# Designing a minibinder against a bacterial ribosomal subunit interface protein

How does a small protein grip a surface that is partly greasy and partly charged? This site on the bacterial ribosomal subunit interface protein sets a strand beside a helix, with nonpolar side chains among lysines, glutamines and a glutamate. A binder must displace water there while compensating the polar groups it covers.

Target sequence: MKVFTQSVNFNADNELIEFVETKVSTLTKFHDKIVNAEIFLKVQNTSDKENKITEIKINIPGSELIVKRETKTFEEGVNAAVDNLKRQLKRSKEKQRDAQIS

Starting binder: QLFSEFARPLFDNPALGREMIRQLARRFPDSRASIRVIDAEEGNIYAAEVDGRYFLFEDGRLVELSRAEFEALLDKNPAYVRIPVNLADFVDQ

All structures and binding effects described here are computed predictions, not experimental measurements. Each variant is built on the current lead, initially the starting binder, and compared with it.

## Leu10Asn/Arg82Ile/Pro84Gln

What happens when a loop leucine turns polar and two binder strand residues change?

Result: The combination is expected to hurt greatly. Binder Arg82 originally pairs backbones and forms a salt bridge with target Glu64, while Leu10 and Pro84 only graze the target. Isoleucine cannot supply that charge, but the variant has no reliable pose, so the cause is uncertain.

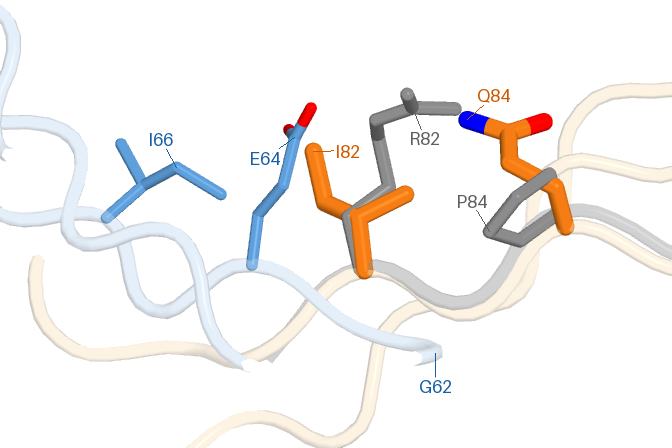
Arg82Ile/Pro84Gln overlaid on the earlier pose, with old side chains gray, new ones orange, and target Gly62, Glu64 and Ile66 blue. Dashes in these pictures mark polar contacts in a single prediction; a bond that most other predictions lack is treated as absent in the text.

## Phe6Asp/Asp39Thr/Tyr80Gln

How does the binder fare with two rings exchanged for polar groups and an aspartate for threonine?

Result: This is computed to be strongly unfavorable. In the current lead, Phe6 rests on target Lys33 and Pro61, Asp39 on target Gln88, and Tyr80 on target Ile66. Lost aromatic packing may matter, though the variant cannot be placed with confidence.

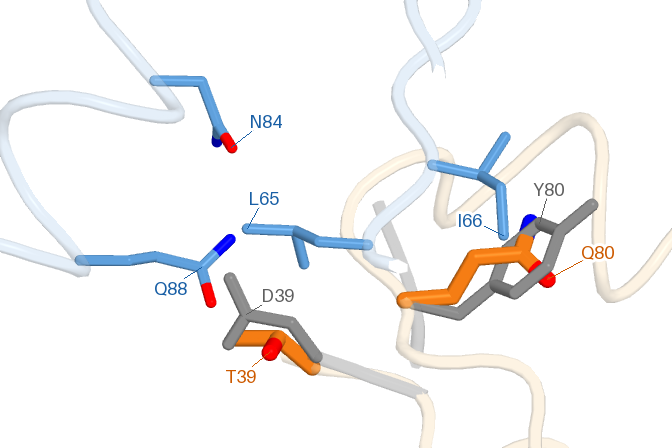
Tyr80Gln/Asp39Thr overlaid on the earlier pose, beside target Leu65, Ile66, Asn84 and Gln88.

## Pro78Glu/Tyr80Ile/Arg82Tyr

What if three side chains change along the binder's strand-pairing segment?

Result: These substitutions are expected to hurt badly. The original residues make backbone hydrogen bonds to target Lys68, Ile66 and Glu64, respectively. No dependable pose emerges afterward, suggesting that side chains matter even where backbones pair.

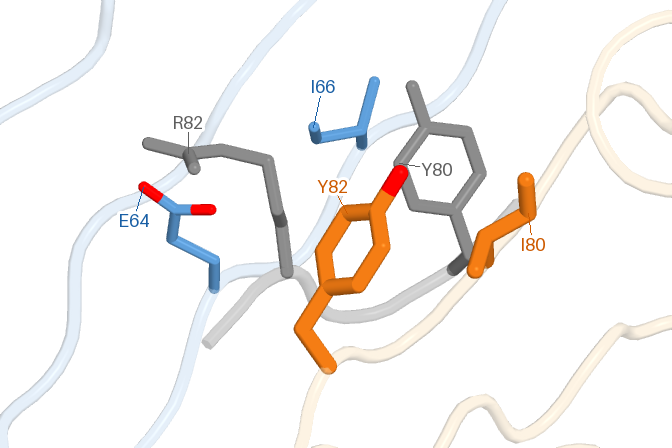
Arg82Tyr/Tyr80Ile beside target Glu64 and Ile66.

## Phe6Tyr

What does one added hydroxyl do in the binder's N-terminal loop?

Result: It is expected to help, and this variant becomes the current lead. Binder Tyr6 gives up the packing on target Lys33 and Pro61 without finding a steady partner, while binder Phe11 gains a backbone hydrogen bond to target Lys95. The loop may settle differently, but these contacts do not clearly explain the gain.

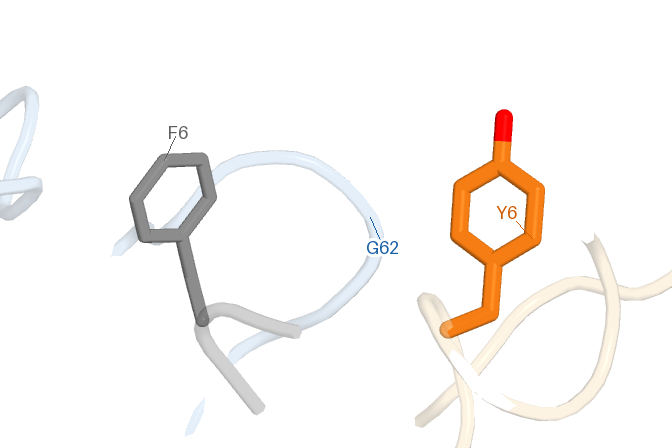
Phe6Tyr near target Gly62, with the old binder overlaid on the new pose.

## Ala7Asn/Phe11Leu/Pro78Gln

How do two new amides and a smaller hydrophobic residue suit the binder's loops?

Result: The set is computed to be favorable, and all three substitutions carry forward. Asn7 meets target Ser63, where alanine had no steady contact. Leu11 and Gln78 preserve the backbone bonds to target Lys95 and Lys68. Binder Pro9 now lies against target Gln96, and binder Asp75 forms a salt bridge with target Lys68. No single substitution can take the credit.

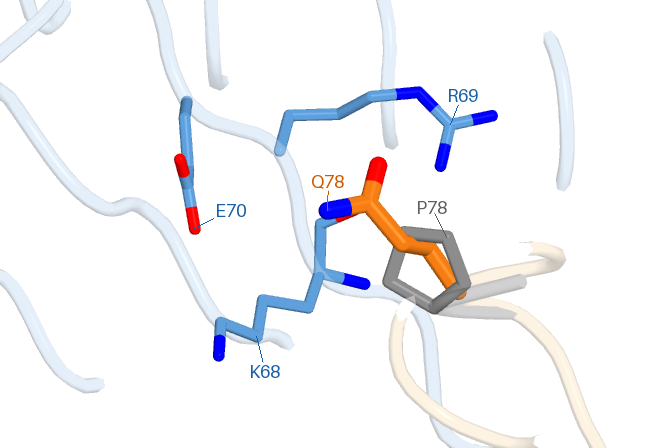
Pro78Gln beside target Lys68, Arg69 and Glu70.

## Arg82Ser

What follows when this strand arginine alone becomes serine?

Result: Serine is expected to hurt. The backbone bond to target Glu64 survives, but the salt bridge and packing disappear, so arginine's charge and reach probably contribute.

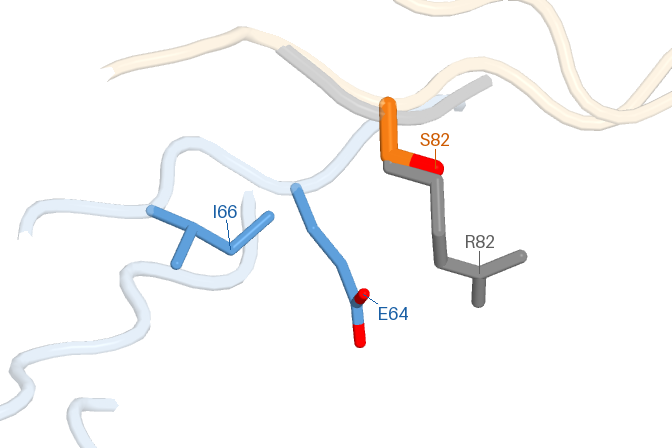
Arg82Ser beside target Glu64 and Ile66.

## Glu5Asp/Tyr6Arg/Asn7Tyr

Suppose the loop's acid shortens and its ring moves along one position, leaving arginine behind?

Result: The computed effect is strongly unfavorable. In the current lead, Tyr6 lies on target Lys33 and Pro61 and makes a backbone hydrogen bond to target His31. Arg6 keeps none of this, Asp5 loses a backbone bond to target Gln96, and Tyr7 meets target Gly62 instead of Ser63. Binder Pro9 and Leu10 also lose helix contacts, suggesting a wider loop disturbance.

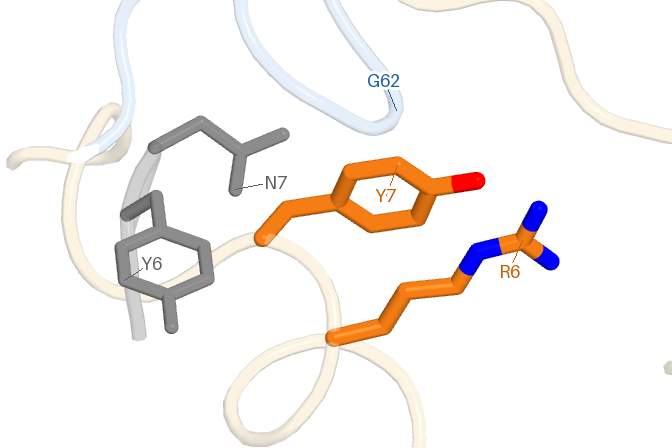
Tyr6Arg/Asn7Tyr near target Gly62, with the old binder overlaid on the new pose.

## Asp39Glu

Does the length of this acid in the binder's first strand matter?

Result: The substitution is computed to be about neutral and is not kept. Packing on target Gln88 and a salt bridge to target Arg91 give way to a hydrogen bond with target Asn84, perhaps a roughly even trade.

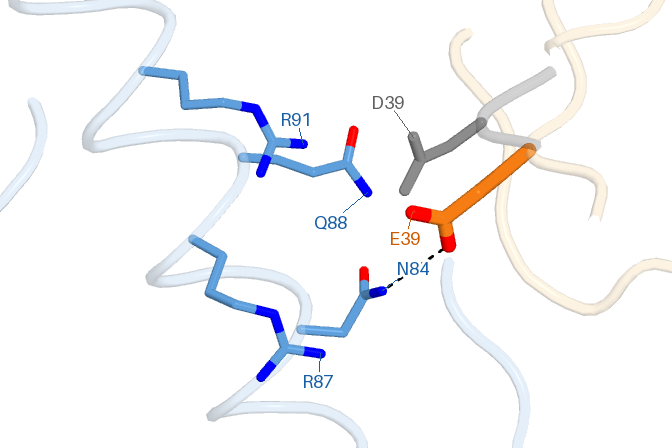
Asp39Glu beside target Asn84, Arg87, Gln88 and Arg91.

## Pro9Ala

What happens when alanine replaces the loop's rigid proline?

Result: Alanine is expected to hurt considerably. It still touches target Ser92 and Gln96 but loses the backbone bond to target Lys95, and binder Tyr6 loses its bond to target His31. Altered loop geometry is a plausible cause.

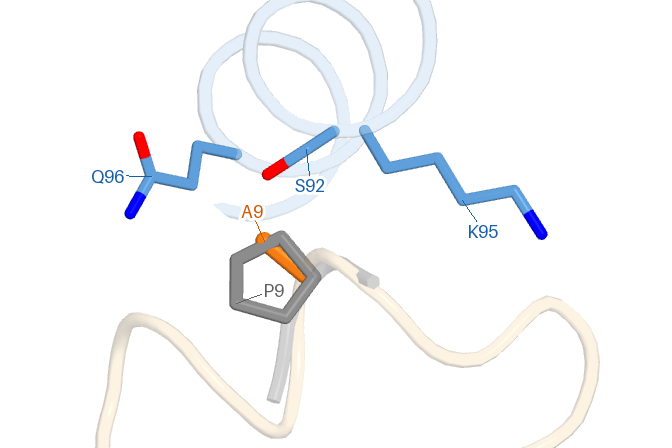
Pro9Ala beside target Ser92, Lys95 and Gln96.

## Tyr6Gly

How does the loop respond to losing its tyrosine side chain?

Result: Removal is computed to be highly unfavorable. Gly6 only brushes target His31, and the packing on target Lys33 and Pro61 is gone. Binder Asn7 and Pro9 lose contacts too, so the ring may steady its neighbors.

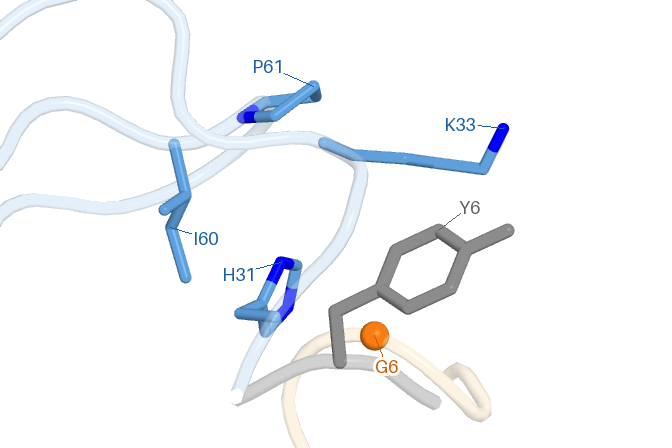
Tyr6Gly beside target His31, Lys33, Ile60 and Pro61.

## Leu10Gly

And what if glycine takes binder position 10?

Result: This is expected to hurt severely. Leucine's contact with target Ser92 vanishes and the binder shifts. Binder Arg8 finds target Gly62, but binder Tyr6 and Asn7 lose contacts, suggesting that bulk here helps seat the loop.

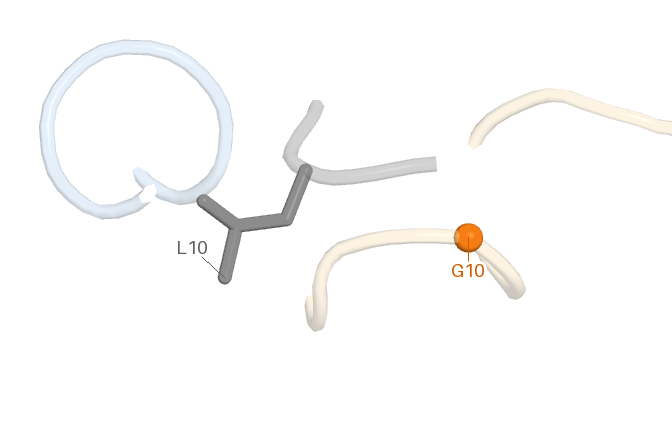
Leu10Gly, with the old binder overlaid on the new pose and no target residue near enough to draw.

## Arg82Gly

What does this strand position offer with only a backbone?

Result: Glycine is computed to be strongly unfavorable. Like serine, it keeps only the backbone bond to target Glu64. Its larger penalty may reflect flexibility, which generally destabilizes strands.

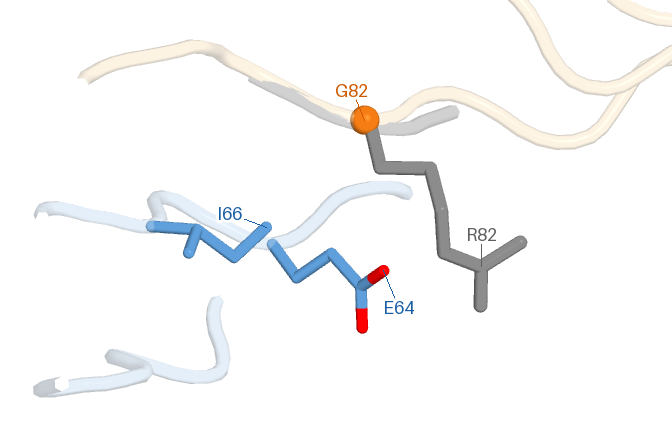
Arg82Gly beside target Glu64 and Ile66.

## Pro9Gly/Leu10Phe/Gln78Gly

What comes of combining two loop glycines with a new aromatic ring?

Result: Together they are expected to help, and this variant becomes the current lead. Where leucine met only target Ser92, Phe10 reaches target Ile60, Leu65, Gln88, Leu89 and Ser92, a largely nonpolar pocket between strand and helix. Gly9 merely skims the helix that proline contacted. Gly78 keeps its backbone bond to target Lys68, trading the packing there for a bond to target Arg69. Burying the ring plausibly contributes, but the three effects are not separated.

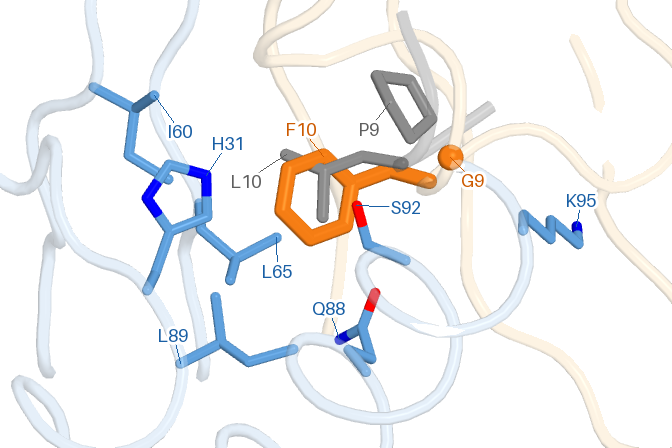
Leu10Phe/Pro9Gly among target His31, Ile60, Leu65, Gln88, Leu89, Ser92 and Lys95.

## Leu11Phe

What does a second phenylalanine next door do?

Result: Little change is expected, and Leu11 stays. Its backbone bond to target Lys95 fades to a light touch in the variant, and binder Asp75 loses its salt bridge to target Lys68. The contacts leave unexplained why this costs so little.

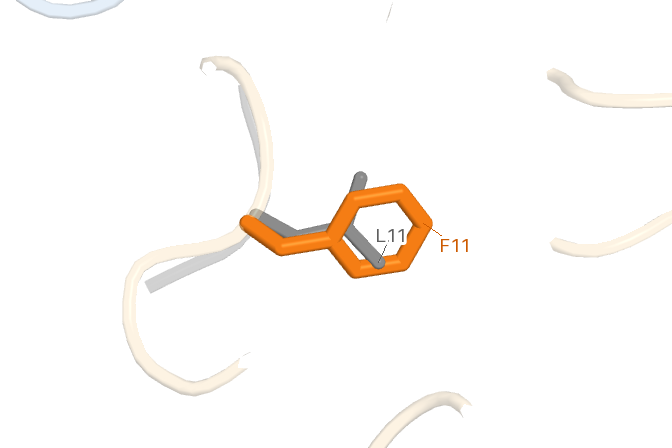
Leu11Phe, with no target residue near enough to draw.

## Phe10Ala

How does a methyl group compare with the ring at binder position 10?

Result: Alanine is computed to be very unfavorable. It makes no steady contact with the pocket, and binder Glu5 loses its backbone bond to target Gln96. This single substitution supports Phe10 as a hydrophobic anchor.

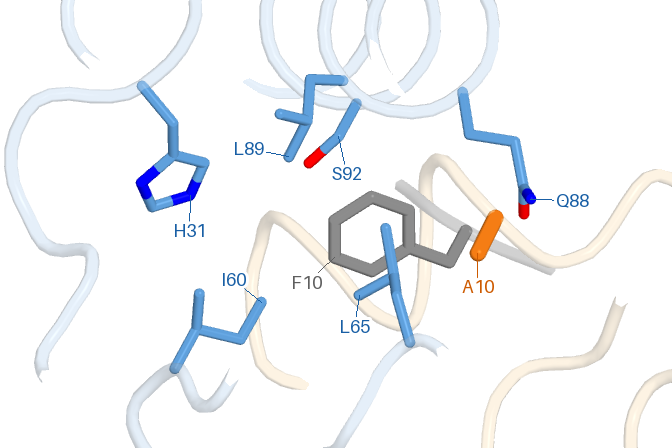
Phe10Ala among target His31, Ile60, Leu65, Gln88, Leu89 and Ser92.

## Gly9Gln/Asp39His/Val81Asn

What do new hydrogen-bonding side chains bring to the loop and two strands?

Result: They are expected to hurt greatly. Gln9 bonds to target His31, Ser92 and Gln96, and His39 bonds to target Gln88 instead of Asn84. Asn81 exchanges packing on target Leu65 for a bond to target Ser63, while binder Ala79 leaves target Val67. The new bonds may not repay the cost of shedding water and losing nonpolar contact.

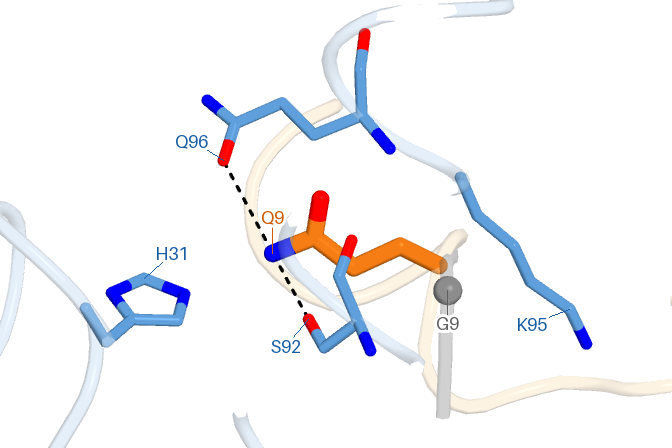
Gly9Gln beside target His31, Ser92, Lys95 and Gln96.

## Phe10Glu/Asp39Asn/Asp75Asn

What if binder position 10 gains a charge while two aspartates lose theirs?

Result: A strongly unfavorable effect is computed. Glu10 abandons the pocket and only grazes target Arg91, as might be expected of a charge that is costly to bury. Asn39 loses the bond to target Asn84 and Asn75 the salt bridge to target Lys68, so the blame may be shared.

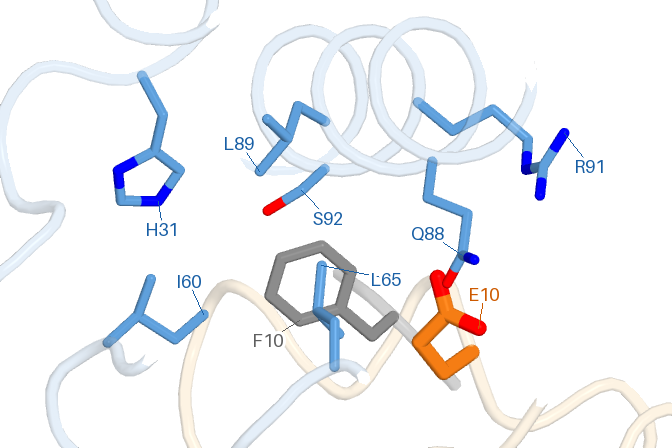
Phe10Glu among target His31, Ile60, Leu65, Gln88, Leu89, Arg91 and Ser92.

## Glu5Leu/Gly9Ala/Leu65Ile

How do three aliphatic replacements suit the binder's loops?

Result: The trio is expected to hurt. Leu5 loses the backbone bond to target Gln96, Ala9 finds no steady partner, and binder position 65 has none before or after. Binder Phe10 also loses contact with target Leu89, hinting at a less well seated ring.

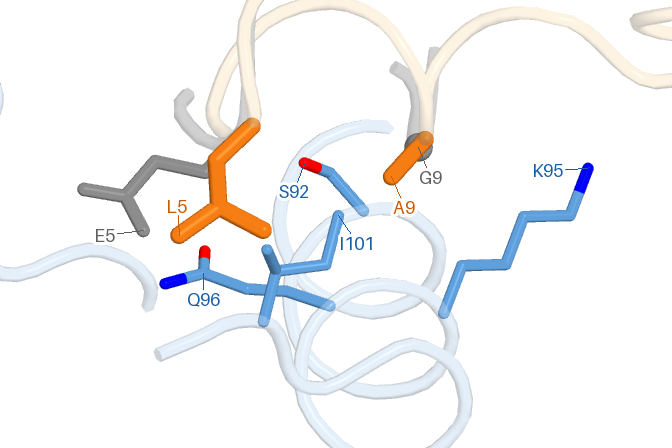
Glu5Leu/Gly9Ala beside target Ser92, Lys95, Gln96 and Ile101.

## Gly9Thr

What happens when threonine alone replaces this loop glycine?

Result: Threonine is computed to be unfavorable. It hydrogen-bonds to target Ser92 and presses on target Ser92, Lys95 and Gln96, yet binder Glu5 loses its backbone bond to target Gln96. A branched side chain may distort the loop even while adding contacts.

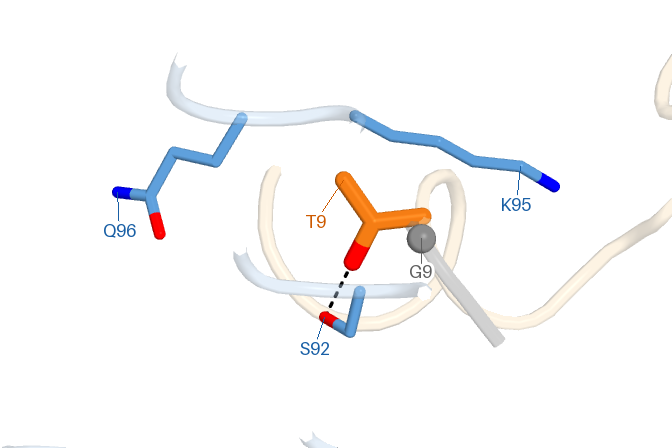
Gly9Thr beside target Ser92, Lys95 and Gln96.

## What this target wants from a binder

The best design overall is the Pro9Gly/Leu10Phe/Gln78Gly variant. It differs from the start by Phe6Tyr/Ala7Asn/Pro9Gly/Leu10Phe/Phe11Leu/Pro78Gly and is computed to be far more favorable.

Final binder: QLFSEYNRGFLDNPALGREMIRQLARRFPDSRASIRVIDAEEGNIYAAEVDGRYFLFEDGRLVELSRAEFEALLDKNGAYVRIPVNLADFVDQ

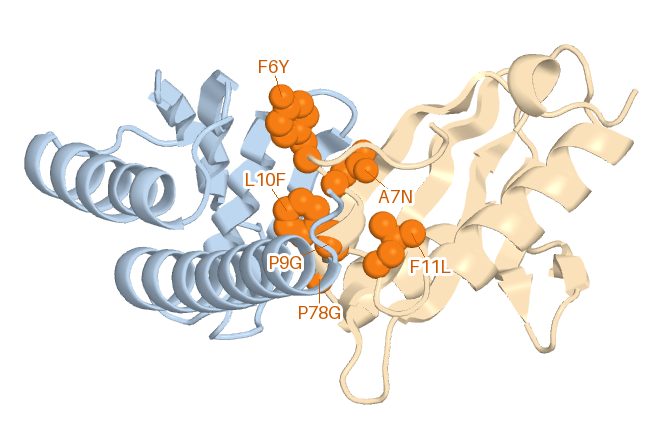
The final complex, with the target pale blue, the binder pale orange, and side chains that differ from the start as orange spheres.

The predictions favor an aromatic loop working with a paired strand. In the loop, they favor Phe10 in the pocket lined by target Ile60, Leu65 and Leu89, and Tyr6 against target His31, Lys33 and Pro61. Beside Phe10, glycine at position 9 fares better than threonine, the only replacement tested alone in that setting.

Along binder positions 78 to 82, they favor backbone pairing with target Lys68, Ile66 and Glu64, nonpolar packing from Ala79, Tyr80 and Val81, and the long, positive Arg82 opposite target Glu64. Binder position 39 accepts either acid, and binder Asp75 complements target Lys68, though its value is never isolated.

The predictions disfavor a tiny or charged residue at binder position 10, loss of the ring at 6, and shortening Arg82. They also caution against adding polar contacts at the expense of existing packing or backbone bonds.